Biochemist: The target is an ESX-1 secretion-associated protein from Mycobacterium.

Target sequence: MATQEDLDDALQSLSTRIAALESSQGELSTMAEAIRAFGDTQRMLADVLRHYGTAMRDTAEDTNQRIRALEASTAELKTLLAQKLGS

Starting minibinder: SPALVKAAKKFDKWIRKVGRLVDAMDSPEDPEESTRELLSVLRKLAEILEELVDALEDIDDDSPLADVRDILIEMFRFGKKFVEIVIKQIEASQ

In silico complex, binder last:
Amino acid sequence: MATQEDLDDALQSLSTRIAALESSQGELSTMAEAIRAFGDTQRMLADVLRHYGTAMRDTAEDTNQRIRALEASTAELKTLLAQKLGS
Amino acid sequence: SPALVKAAKKFDKWIRKVGRLVDAMDSPEDPEESTRELLSVLRKLAEILEELVDALEDIDDDSPLADVRDILIEMFRFGKKFVEIVIKQIEASQ
Repeated sequence: MATQEDLDDALQSLSTRIAALESSQGELSTMAEAIRAFGDTQRMLADVLRHYGTAMRDTAEDTNQRIRALEASTAELKTLLAQKLGS
Repeated sequence: SPALVKAAKKFDKWIRKVGRLVDAMDSPEDPEESTRELLSVLRKLAEILEELVDALEDIDDDSPLADVRDILIEMFRFGKKFVEIVIKQIEASQ
């Protein structure tokens, strides 16, 4: 679905920006890696659903709504990070 | 936060385990064992996602992650819900 690719792009951008801002200990770097891994989780879980053969229509709509919410929150985060880096 | 770093490292480790099992799904040597192992790993992943949420709830307000804490909590809670739904789908297909 196009929505899942948009989430993957947003999560990758979030991961990159946190890693680029890192000036402290490993906490930021470890979280950036976890965010990237979370994007992999979405793709892998979609593959598992496809393999076991039943479209869960209600689950897909709920998932799409949450992905859209994450995309909006991620866009807001990108704006905040850009403002902090611009100072 | 040592708890957050520990949970995040566990998450990365267990995602790699899921990836290997998913890569092997199409040609399993033992389909029943492959499904059982995948369910076991997914259940552990759901536990780790809850650990991430719990650790994020406890970070200091002056943490560099404080500004994104709520977004990250929502993301990992969504992830846990998705894992649980996938587990139920696998169980229903058995």

Structural biologist: Every structure and binding outcome we discuss is computed rather than measured.

Biochemist: The first step is F78S, in the binder's third helix. What does that phenylalanine touch?

Structural biologist: It lies against the target's T63, R66, I67 and L70. The edit is predicted to be strongly deleterious, so the starting design remains our reference, the best so far. The variant cannot be placed reliably on the target, probably because a small, polar serine cannot cover the surface that the ring does.

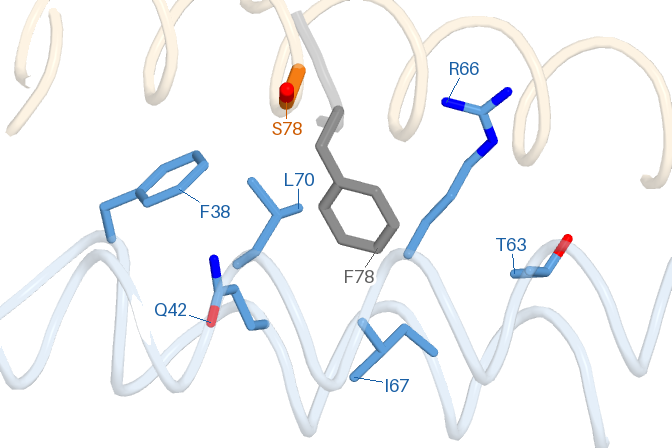
F78S near the target's T63, R66, I67 and L70, with the old side chain gray, the new one orange and target residues blue. Only one of the repeated predictions is pictured each time, with dashes for its possible hydrogen bonds; only those that persist from model to model count as bonds in the text.

Biochemist: What about I85N, further along that helix?

Structural biologist: I85 rests on the target's T59. Asparagine ranks worse and is not kept. Its binding arrangement is uncertain, but an amide may be a poor replacement for hydrocarbon against the threonine's methyl group.

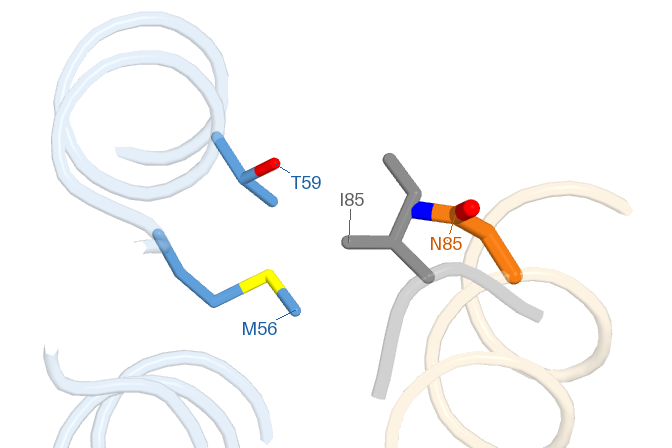
I85N beside the target's M56 and T59.

Biochemist: How does K9R fare, in the binder's first helix?

Structural biologist: K9 only grazes the target's T30. This edit is predicted to be neutral, and the reference stands. Arginine keeps both the charge and the marginal contact, which may explain the tie, although the binder's M75 and F78 lose some packing elsewhere.

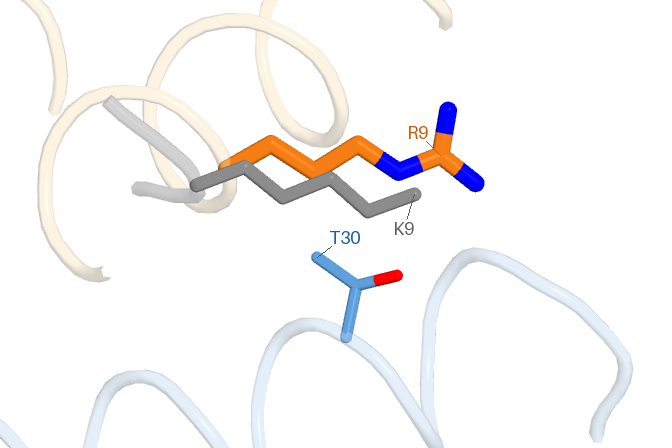
K9R next to the target's T30.

Biochemist: And M25S, at the end of that helix?

Structural biologist: M25 reaches the target's V48 and H51. With serine the design ranks far worse, so methionine stays. No dependable model of the complex emerges. Serine is presumably too short and polar to cover that patch.

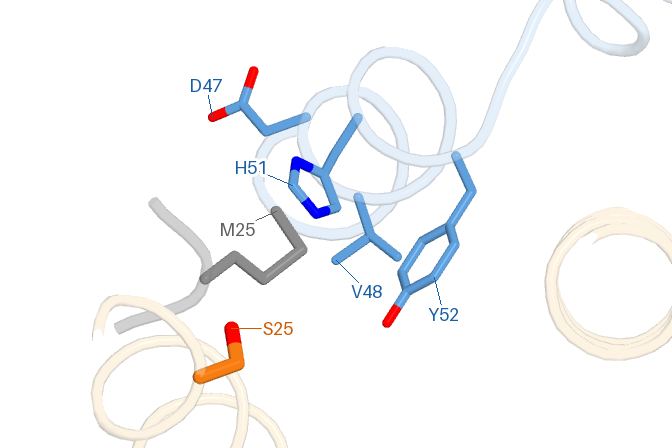
M25S with the target's V48, H51 and Y52.

Biochemist: Back in the third helix, what does M75W do?

Structural biologist: M75 sits among the target's I35, F38 and L70. Tryptophan is predicted to be highly deleterious and is dropped. With no trustworthy placement to inspect, I can only infer that its rigid double ring cannot fit where a flexible methionine does.

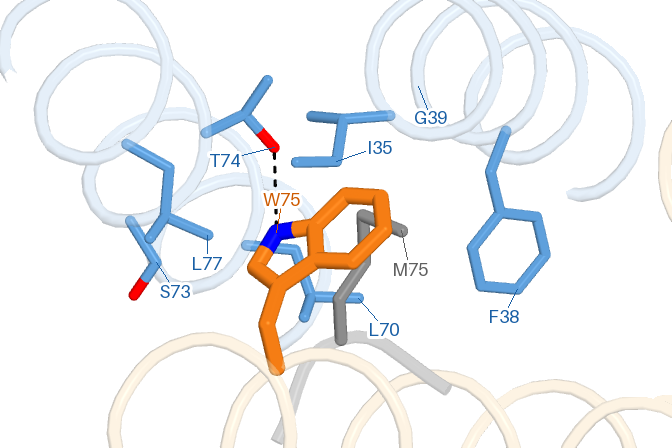
M75W among the target's I35, F38 and L70.

Biochemist: What happens with V18L, in the first helix?

Structural biologist: V18 contacts the target's M44. The variant is predicted to bind more tightly and becomes the reference. Leucine still meets M44, and the binder's V22 now joins it. The binder's F82 and V83 also gain the target's T59 and L45, respectively, while its M75 and F78 lose the target's I35 and I67. The longer side chain, which also suits a helix better than valine, may help the surrounding surfaces settle together.

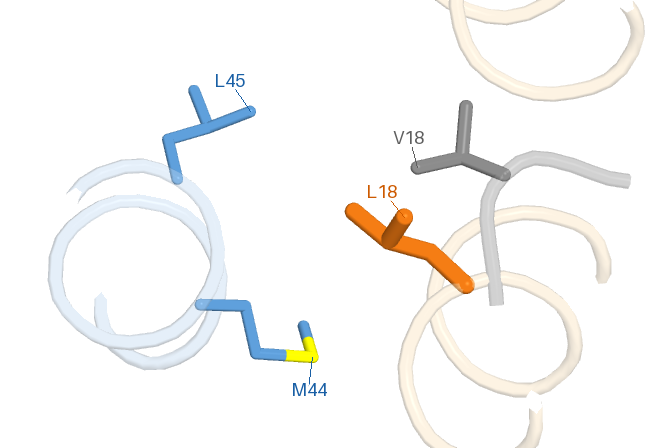
V18L beside the target's M44 and L45.

Biochemist: With V18L carried forward, how about P64L, in the loop before the third helix?

Structural biologist: P64 leans on the target's L28. The edit ranks worse, so proline stays. Leucine meets the target's S24 instead, and although the binder's M75 regains a contact, its V5, V22 and F76 lose packing. Proline's constrained backbone may hold the loop in a shape that seats the rest of the binder.

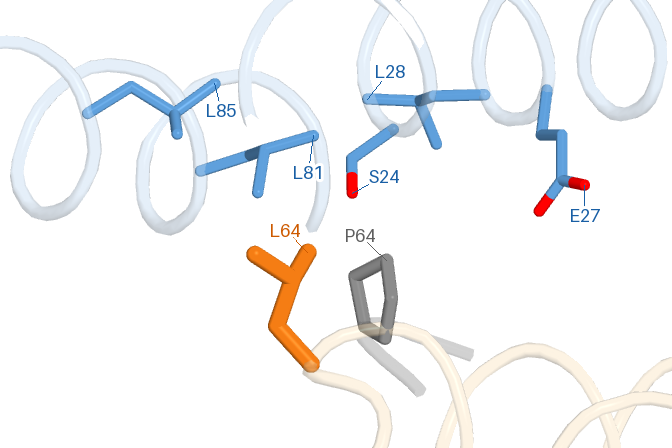
P64L near the target's S24, E27 and L28.

Biochemist: What do the predictions say about L72W, in the third helix?

Structural biologist: L72 nestles against the target's M31, I35 and L70. Much weaker binding is predicted, and the reference is unchanged. The modelling gives no convincing bound arrangement. As at binder position 75, tryptophan probably needs more room than this hydrophobic site offers.

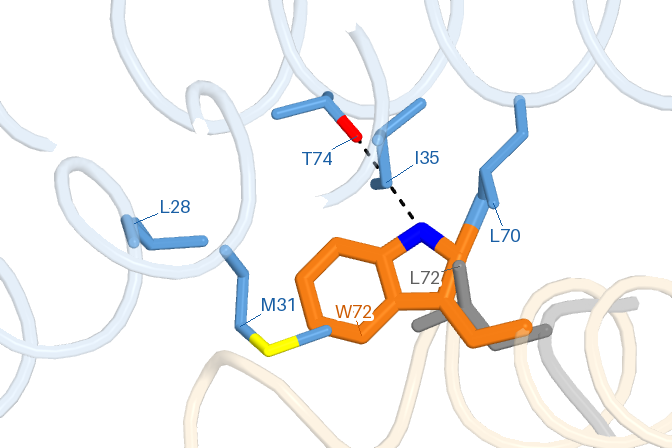
L72W among the target's M31, I35 and L70.

Biochemist: And G19K, in the first helix?

Structural biologist: G19 is just within reach of the target's M44. The ranking hardly moves, so the edit is not adopted. Lysine does lie against M44, presumably through its hydrocarbon stem, but an added contact need not bring a predicted gain.

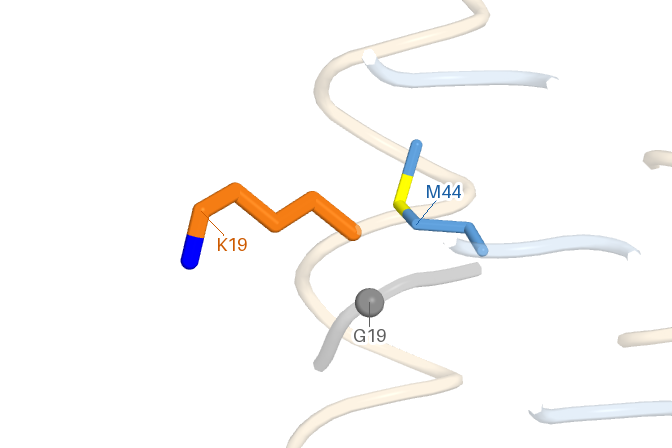
G19K next to the target's M44.

Biochemist: Returning to the loop, how does P64S compare?

Structural biologist: This again replaces the proline resting on the target's L28. It is predicted to be deleterious and is set aside. Serine finds no consistent partner, and the binder's V5 and F76 lose contacts while its L4, I15 and M75 gain some. Both leucine and serine give up L28, which suggests that proline's particular shape matters here.

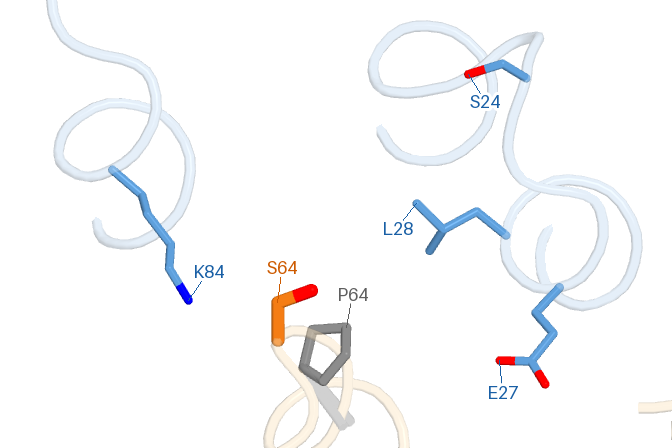
P64S near the target's S24, E27 and L28.

Biochemist: The next step is D12I, in the first helix. Where does the aspartate sit?

Structural biologist: At the fringe of the target's E33 and A37. The edit is predicted to be beneficial and joins V18L in the reference. Isoleucine fits against the target's E33 and A34, and the binder's R16 forms a salt bridge with E33, though its L72 and F82 shed some contacts. Removing a negative charge beside a glutamate and adding nonpolar surface could both contribute.

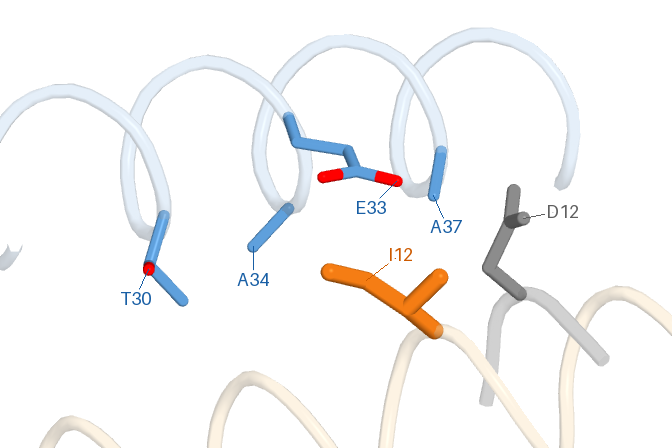
D12I with the target's E33, A34 and A37.

Biochemist: What about L65F, beside the loop's proline?

Structural biologist: L65 spans the target's E27, L28 and M31. Phenylalanine ranks worse than the reference, so leucine is retained. The ring keeps only L28, and the binder's P64 loses its own contact with that residue. The extra bulk seems to unsettle the loop's fit.

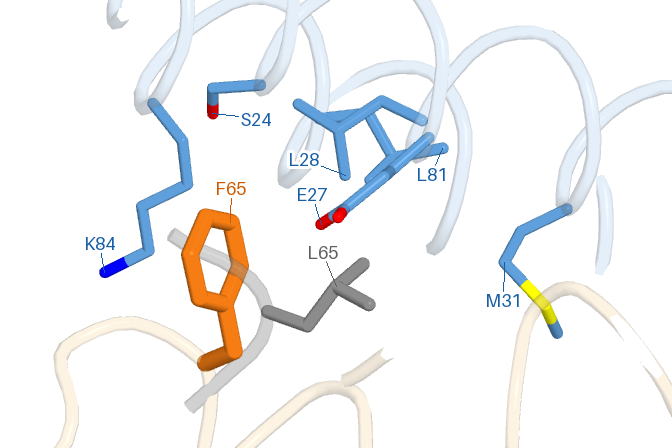
L65F near the target's E27, L28 and M31.

Biochemist: And F82L, in the third helix?

Structural biologist: In the current reference, F82 touches the target's Q42, L45 and T63. The edit is predicted to be neutral and is not carried forward. Leucine is modelled against the target's L70 instead. The contacts do not explain why such a change of partners matters so little.

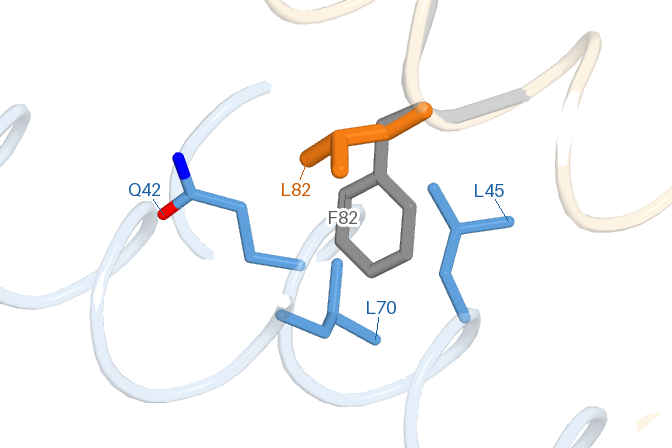
F82L with the target's Q42, L45 and L70, the old binder superimposed on the new pose.

Biochemist: How does I71M do, near the start of that helix?

Structural biologist: I71 only brushes the target's L77. The two designs rank about equally, so isoleucine stays. Methionine makes fuller contact with L77, but this spot may be too peripheral for that to count.

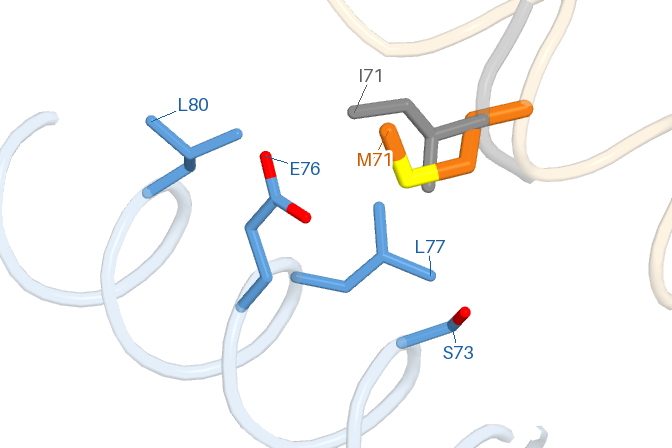
I71M beside the target's S73 and L77.

Biochemist: What comes of I15A, in the first helix?

Structural biologist: I15 lies across the target's A37, T41 and M44. Alanine ranks better, and the edit enters the reference. It only skims those same residues, and the binder's F82 loses the target's Q42, so added contacts cannot account for the gain. Perhaps a small side chain relieves crowding between the helices, and alanine's strong helix preference may also help.

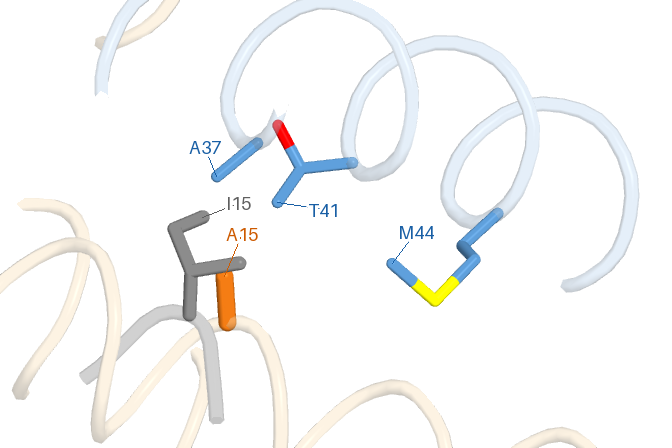
I15A facing the target's A37, T41 and M44.

Biochemist: From there, what does A15L do?

Structural biologist: It replaces that alanine's light touch on the target's A37, T41 and M44. The variant is predicted to bind far more weakly, so alanine stays. Leucine restores close contact with those residues, and the binder's F78 and F82 regain packing, but its L49 loses the target's F38. With both isoleucine and leucine ranking below alanine, bulk here probably hinders the fit elsewhere.

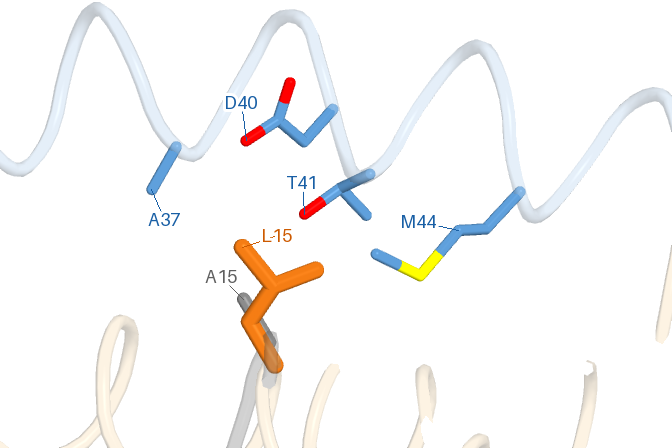
A15L facing the target's A37, D40, T41 and M44.

Biochemist: Which design ranks best overall?

Structural biologist: The one combining V18L, D12I and I15A. It ranks far better than the start, and its interface is predicted with confidence.

Its sequence is: SPALVKAAKKFIKWARKLGRLVDAMDSPEDPEESTRELLSVLRKLAEILEELVDALEDIDDDSPLADVRDILIEMFRFGKKFVEIVIKQIEASQ

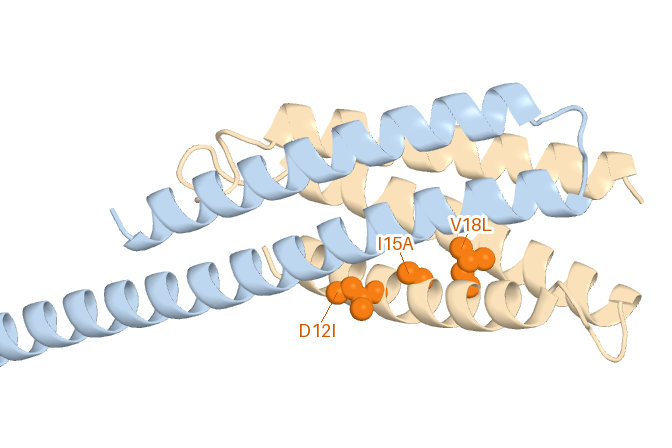
The whole final complex, with the target pale blue, the binder pale orange and the side chains from D12I, I15A and V18L as orange spheres.

Biochemist: So what does this target want from a binder?

Structural biologist: The predictions favor a mostly hydrophobic face running along the target's helix from E27 to Y52. At one end, the binder's L4, V5, P64 and L65 cover the target's E27, L28 and M31. In the middle, the binder's F11, L49, M75 and F76 surround the target's F38, while its L72 meets the target's I35. Further along, the binder's M25, L38, F82, V83, V86 and I90 cover the target's L45, V48 and Y52. Its D26 and T35 add hydrogen bonds to the target's H51 and Y52. Many of these positions are never edited, so their roles rest on the modelled structure alone.

Where variants allow a comparison, size matters position by position. In the binder's first helix, the predictions favor isoleucine over an acid at 12, a small alanine at 15, leucine over valine at 18 and a long nonpolar side chain at 25. They favor proline and leucine at loop positions 64 and 65, and medium-sized hydrophobic residues at 72 and 75. Positions 9, 19, 71 and 82 tolerate the edits tried, without gain.

The changes to avoid are tryptophan at 72 or 75, phenylalanine at 65, bulk at 15 and small polar residues at 25, 78 or 85. The evidence for 78 and 85 comes from the starting design, and neither is among the final model's main contacts. Across the series, the predictions favor side chains that suit the available space, even when that means touching less of the target.